Researcher: The target is an ArnR1-like winged helix-turn-helix domain-containing protein from Methanosarcinaceae, possibly a single domain of it: MGFVTGNTNRQKLLEMLASKGDLETSSIAKNMHLAQPSVKRLVEELVEKNLIVEKAGKCSLTELGTTIERKVQNL

The starting binder is this nanobody: QVQLVESGGGVVQPGRSLRLSCAASGFTGGISRSGWYRQAPGKQRELVASISFSGGSINYADSVKGRFTISRDNSKNTMYLQMNSLKPEDTAVYYCATVVADLDTLTVEMHWGQGTQVTVSS

The two are predicted to dock like this:
Amino acid sequence: MGFVTGNTNRQKLLEMLASKGDLETSSIAKNMHLAQPSVKRLVEELVEKNLIVEKAGKCSLTELGTTIERKVQNL
Amino acid sequence: QVQLVESGGGVVQPGRSLRLSCAASGFTGGISRSGWYRQAPGKQRELVASISFSGGSINYADSVKGRFTISRDNSKNTMYLQMNSLKPEDTAVYYCATVVADLDTLTVEMHWGQGTQVTVSS
Repeated sequence: MGFVTGNTNRQKLLEMLASKGDLETSSIAKNMHLAQPSVKRLVEELVEKNLIVEKAGKCSLTELGTTIERKVQNL
Repeated sequence: QVQLVESGGGVVQPGRSLRLSCAASGFTGGISRSGWYRQAPGKQRELVASISFSGGSINYADSVKGRFTISRDNSKNTMYLQMNSLKPEDTAVYYCATVVADLDTLTVEMHWGQGTQVTVSS
């Protein structure tokens, strides 16, 4: 049960960045239907894991994040 | 511990339909991509269809395009394969598979179900 809500949003953000490229946090909030504070927490979690970076209000996959996403999608 | 349980297999006549389900439980990491593989006797296991966690990326084997539809319901942790216009060559054991990424340990593992038999014969 612990993976249901939080893990869903992490997965959606990683997929979105892989498919759409770099996105502003406002675009992330809009596309995911999340309030800005929720997006901020989500982004902070993924930055802490070195899966994304936030620079000048834009989020992008790191090389590690890209590698993990590629392995995941290579089903 | 991760468990994948398939259901919906059976014996049907050519041209008929079946719907397979794959219920997932026991994940501690993130479900990333899921799919269906099949293995006929004496053949290698082959990918039939796969779907991303969001549902935004779907792949099909050429042999099933237009006949099979993969979908998922993340609120139930369940993935489906709707198989229409079934042919004898679709006869196989169908396995669901899920890639789980543990974002705390940064590990990626593939998990498999036990398989469900689909037999298309007159």

Where is the site?

Modeller: It is mostly helical, taking in target residues from Phe3 to Glu15, Leu46 to Leu51 and Leu64 to Leu75. Numbering is sequential along each chain, with no antibody scheme. Every structure and outcome here is computed, not measured. Each mutant is compared with the reference, the best design so far.

Researcher: What does S32L in CDR1 do?

Modeller: The starting nanobody cannot be placed reliably, so Ser32 has no assignable contacts. The mutant ranks lower. Its placement is also uncertain, leaving no structural explanation.

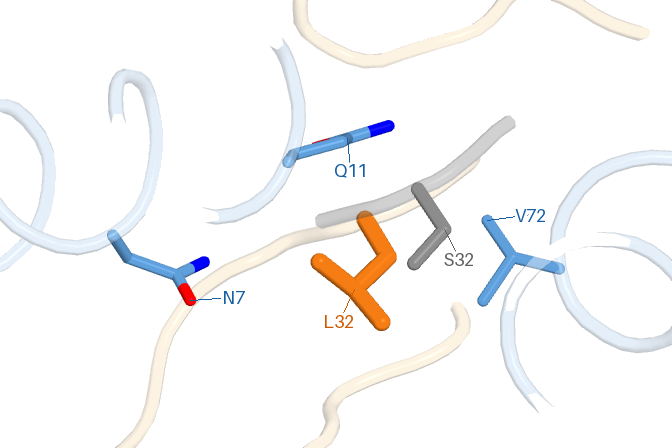
S32L near target Asn7, Gln11 and Val72, with the old side chain gray, the new one orange and target residues blue. Throughout, dashed lines are the polar contacts of just the one model drawn; the description keeps to bonds found in a majority of the models.

Researcher: And L103Y, in CDR3?

Modeller: Leu103's contacts are likewise unknown. The modelled interface improves, and this becomes the reference. In a now credible pose, Tyr103 lies against target Arg10, Gln11, Leu14 and Ile68 and hydrogen-bonds to Gln11. A ring with a hydroxyl probably suits this partly greasy, partly polar patch.

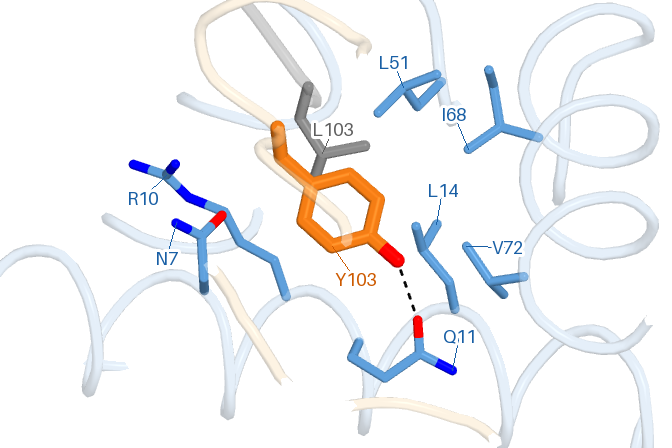
L103Y among target Arg10, Gln11, Leu14 and Ile68.

Researcher: What about F53I in CDR2?

Modeller: Phe53 rests on target Thr8 and Gln11. The ranking is essentially unchanged, so the reference stays. Ile53 keeps only Gln11, and elsewhere some polar contacts go while binder Tyr103 gains target Leu51. The ring at 53 seems dispensable.

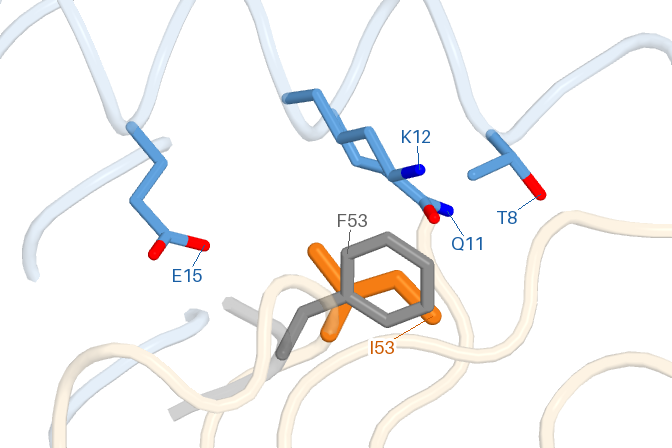
F53I beside target Thr8, Gln11, Lys12 and Glu15.

Researcher: Suppose F27E comes with F53Q.

Modeller: Phe27 in CDR1 grazes target Val4, while Phe53 covers target Thr8 and Gln11. This is a poorer predicted binder. Glu27 has no steady partner, Gln53 only brushes Gln11, and binder Ser32 and Tyr103 lose hydrogen bonds. Reduced packing at 53 may matter, but neither swap is isolated.

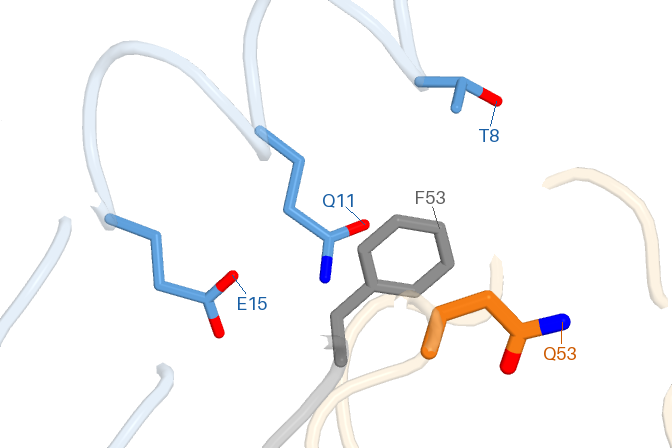
F53Q beside target Thr8, Gln11 and Glu15.

Researcher: How do G56S and A101L fare together?

Modeller: Gly56 in CDR2 has no stable contact, and Ala101 in CDR3 just reaches target Asn7 and Val72. The mutant ranks far higher, and both swaps enter the reference. Leu101 settles against target Ile68 and Val72, and binder Tyr103 adds target Leu46, while Ser56 has no steady partner. Leucine plausibly fills hydrophobic space that alanine leaves open, though the credit cannot be divided.

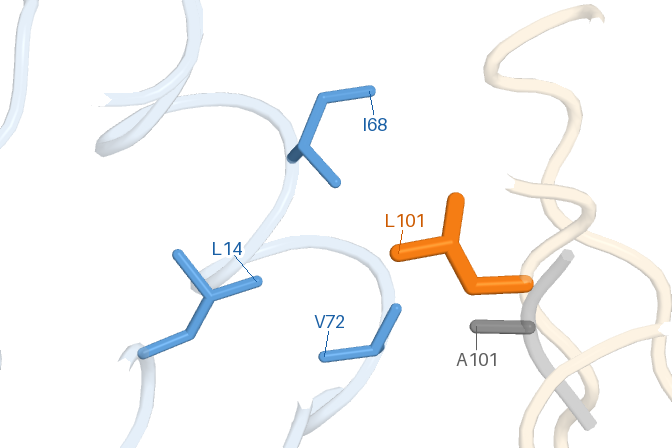
A101L near target Leu14, Ile68 and Val72.

Researcher: What happens with L101E?

Modeller: It replaces the leucine lying on target Ile68 and Val72. The modelled interface deteriorates sharply, and no reliable pose remains. Burying a charge against those nonpolar side chains is probably costly.

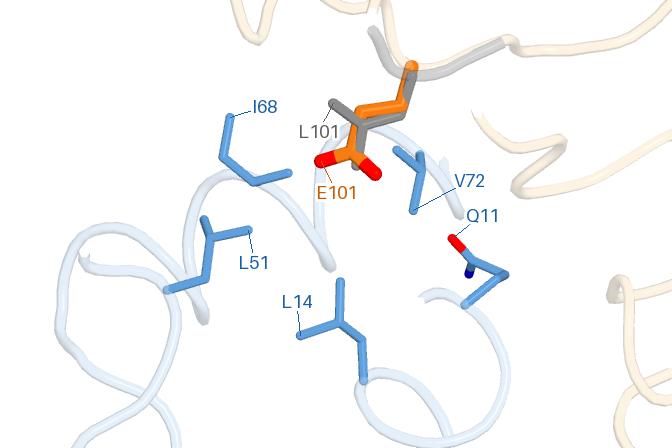
L101E, laid onto the earlier design's pose, near target Leu14, Ile68 and Val72.

Researcher: And S32V with Y103L?

Modeller: Ser32 hydrogen-bonds to target Gln11 and touches Val72. Tyr103 contacts target Asn7, Arg10, Leu14, Leu46 and Leu51, and also bonds to Gln11. By the model, this mutant is far less likely to bind. The pose shifts, with Val32 still against Gln11 and Val72, but Leu103 left with Arg10 and a backbone bond to target Lys49. Losing the ring looks important, though either swap could contribute.

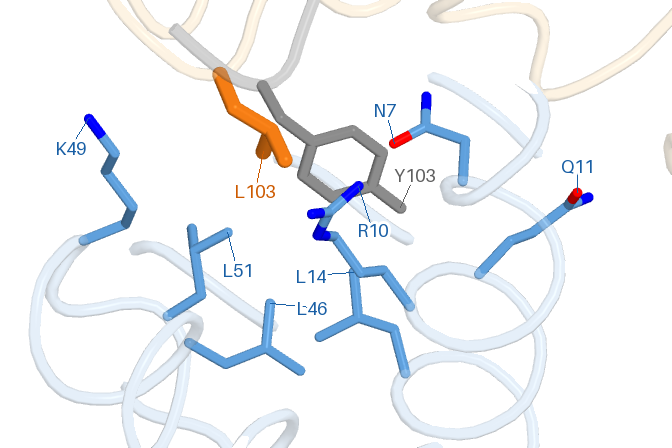
Y103L among target Arg10, Gln11, Leu14 and Lys49.

Researcher: What does Y103L do alone?

Modeller: It removes the same tyrosine, spanning target Arg10, Gln11 and the nearby leucines. The mutant ranks far lower. Leu103 touches only Arg10, so this swap suffices for a large loss, probably because leucine lacks both the reach and the hydroxyl.

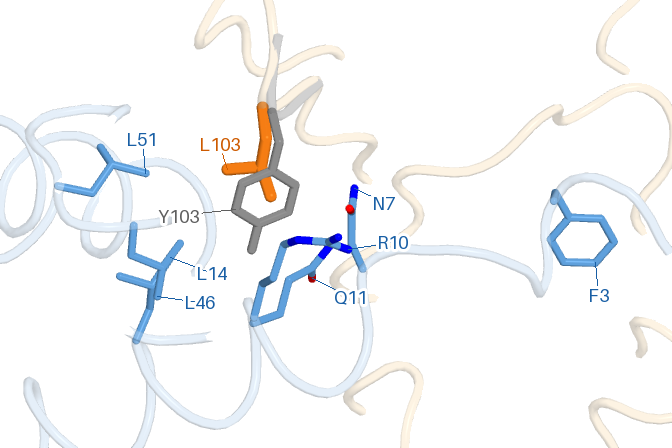
Y103L among target Arg10, Gln11, Leu46 and Leu51.

Researcher: How about G35A in CDR1?

Modeller: Gly35 skims target Leu75. The swap is predicted to impair binding. Ala35 makes no more of that contact, and Leu75 loses binder framework residue Tyr37 while gaining binder Val99. Even a methyl may disturb the local fit.

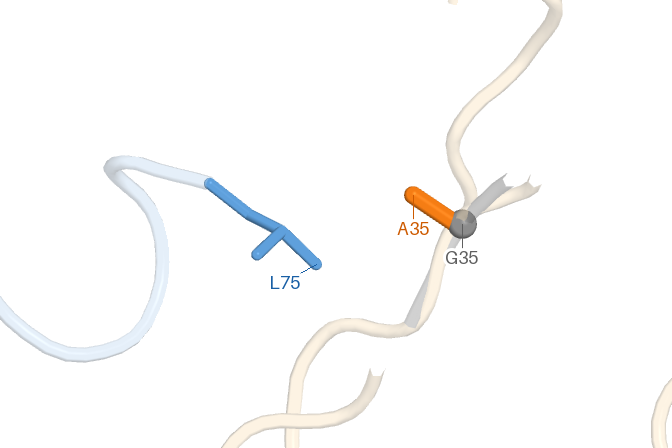
G35A beside target Leu75.

Researcher: And G35N?

Modeller: Starting from that same glycine at the edge of target Leu75, the mutant ranks lower. Asn35 finds no lasting contact, and binder Arg33 and Tyr37 both leave Leu75. Both replacements cost the Tyr37 contact, suggesting that glycine's small size or flexibility matters.

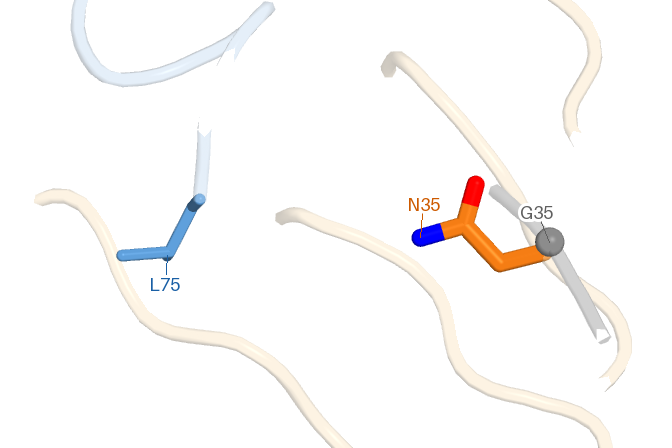
G35N beside target Leu75.

Researcher: What about F53Y plus S54D?

Modeller: Phe53 lies across target Thr8, Gln11 and Lys12, and its backbone bonds to target Glu15. Ser54 bonds to Glu15 through backbone and side chain. The result is a much poorer predicted binder. Tyr53 gains a hydrogen bond to Thr8, but Asp54 puts a negative charge beside Glu15 in place of the serine's bonds. Repulsion is a likely cause, although the swaps are not separated.

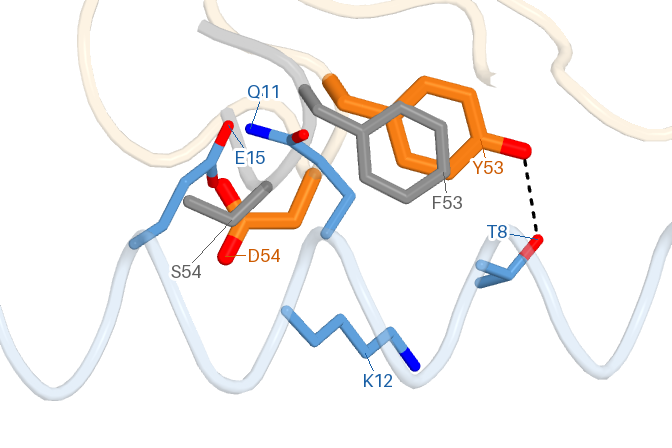
F53Y and S54D near target Thr8, Gln11, Lys12 and Glu15.

Researcher: How does F27L compare?

Modeller: Phe27 has only glancing contact with target Val4. Predicted binding stays about level, and the swap is not kept. Leu27 has no steady contact, and binder Asp104 loses its salt bridge to target Lys49. Position 27 appears peripheral.

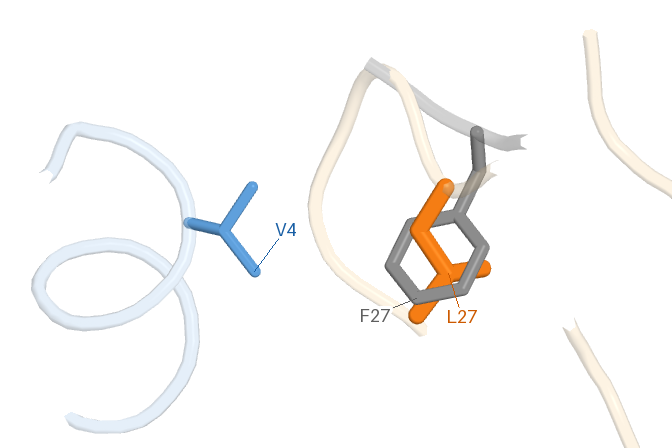
F27L near target Val4.

Researcher: What does F53I do in the current reference?

Modeller: Here Phe53 covers target Thr8, Gln11 and Lys12, with its backbone bonded to Glu15. The swap is predicted to improve binding and joins the reference. Ile53 keeps the packing but not the bond, while binder Ser52 and Ser56 gain hydrogen bonds to Glu15. The smaller side chain may let the loop settle. Ser56 and Leu101 are absent from the earlier F53I mutant, which might explain the different outcome.

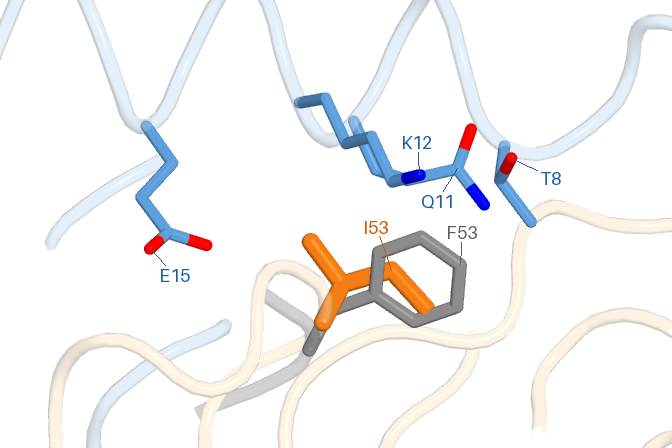
F53I beside target Thr8, Gln11, Lys12 and Glu15.

Researcher: And Y103L in this background?

Modeller: Tyr103 now touches target Arg10, Gln11 and Leu51, bonding to Gln11 and, through its backbone, to Lys49. The modelled interface deteriorates greatly. Leu103 again keeps only Arg10, so the preference for tyrosine seems to hold across backgrounds.

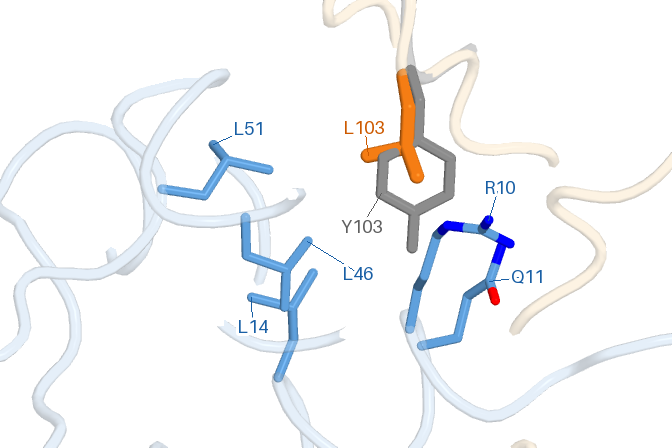
Y103L among target Arg10, Gln11 and Leu51.

Researcher: What about S34F in CDR1?

Modeller: Ser34 lightly brushes target Leu75. The mutant ranks far lower. Phe34 gains no stable contact, the binder moves, and binder Ser54 loses its backbone bond to target Glu15. The ring may be too bulky for the original arrangement.

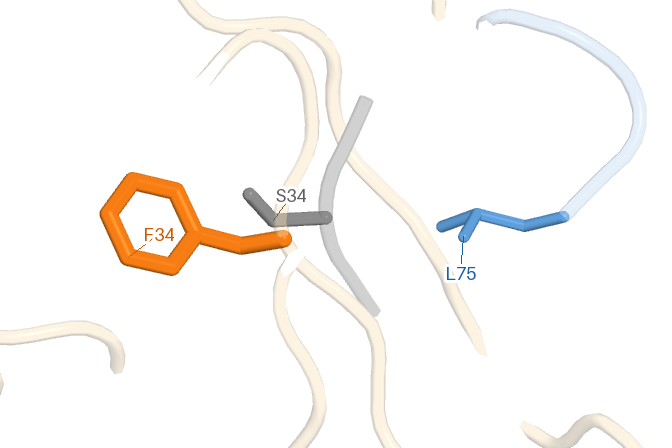
S34F beside target Leu75.

Researcher: And S34G combined with G35Q?

Modeller: Both old residues sit at the fringe of target Leu75. The pair is predicted to impair binding severely. Gly34 has no steady contact and Gln35 hardly reaches Leu75, while binder Arg33 trades its bond to the target Gln73 side chain for bonds to the target backbone. Altered loop shape could be responsible, through either swap.

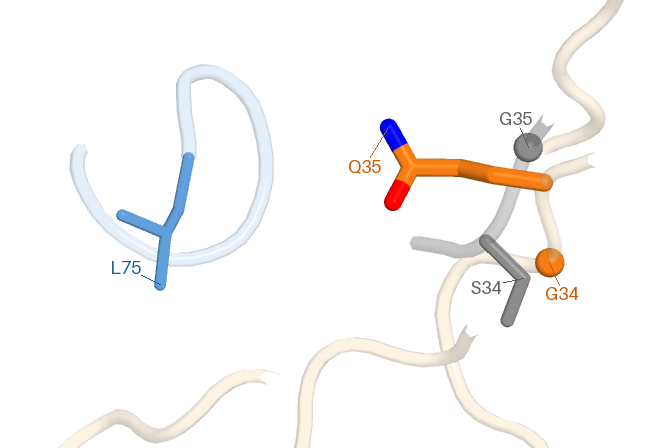
S34G and G35Q beside target Leu75.

Researcher: What if R33G accompanies S34F?

Modeller: Arg33 hydrogen-bonds to target Gln73 and lies against it and Leu75, which Ser34 grazes. The model makes this mutant much less likely to bind, and gives it no dependable pose. Losing the arginine may contribute, but S34F alone already causes a large drop.

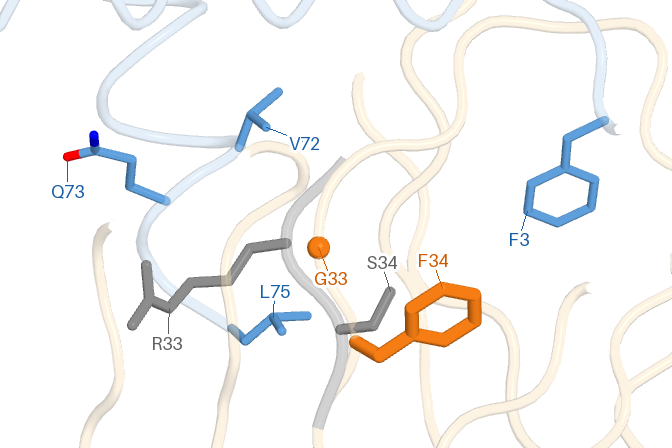
R33G and S34F near target Val72, Gln73 and Leu75.

Researcher: How does V99F in CDR3 fare?

Modeller: Val99 nestles against target Val72 and Leu75. The mutant is a far poorer predicted binder. Phe99 retains only Leu75, the pose shifts, and binder Tyr37 loses its own contact with Leu75. The space probably cannot take a ring.

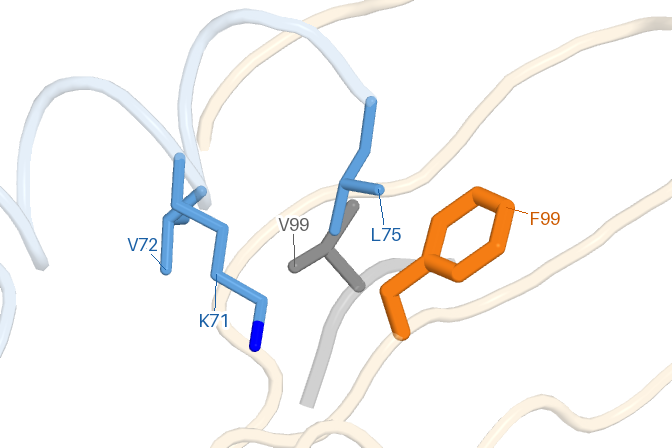
V99F near target Lys71, Val72 and Leu75.

Researcher: Which design is best overall?

Modeller: The one carrying F53I, G56S, A101L and L103Y, which ranks far above the start and has a confidently predicted interface: QVQLVESGGGVVQPGRSLRLSCAASGFTGGISRSGWYRQAPGKQRELVASISISGSSINYADSVKGRFTISRDNSKNTMYLQMNSLKPEDTAVYYCATVVLDYDTLTVEMHWGQGTQVTVSS

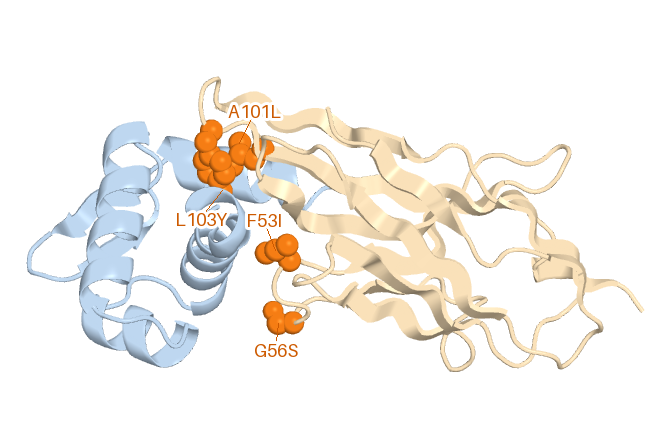
The whole final complex, target pale blue and binder pale orange, with side chains that differ from the start as orange spheres.

Researcher: What does this target want from a binder?

Modeller: The predictions favor tyrosine at binder position 103, packing against target Arg10, Gln11 and Leu51 while hydrogen-bonding to Gln11. They favor aliphatic side chains, such as binder Leu101 and Val99, on the hydrophobic strip of target Ile68, Val72 and Leu75. In CDR2, they favor isoleucine at 53 over target Thr8, Gln11 and Lys12, with small hydrogen-bond donors, Ser52, Ser54 and Ser56, around target Glu15.

Binder Arg33 and Tyr37 also rest on target Leu75, and binder Asp104 pairs with target Lys49, though no single swap tests them.

The predictions argue against leucine at 103, negative charge at 101 and probably at 54, phenylalanine at 34 or 99, and replacing Gly35. Binder positions 34 and 35 make little contact themselves, yet seem to need small residues so that their neighbours can fit.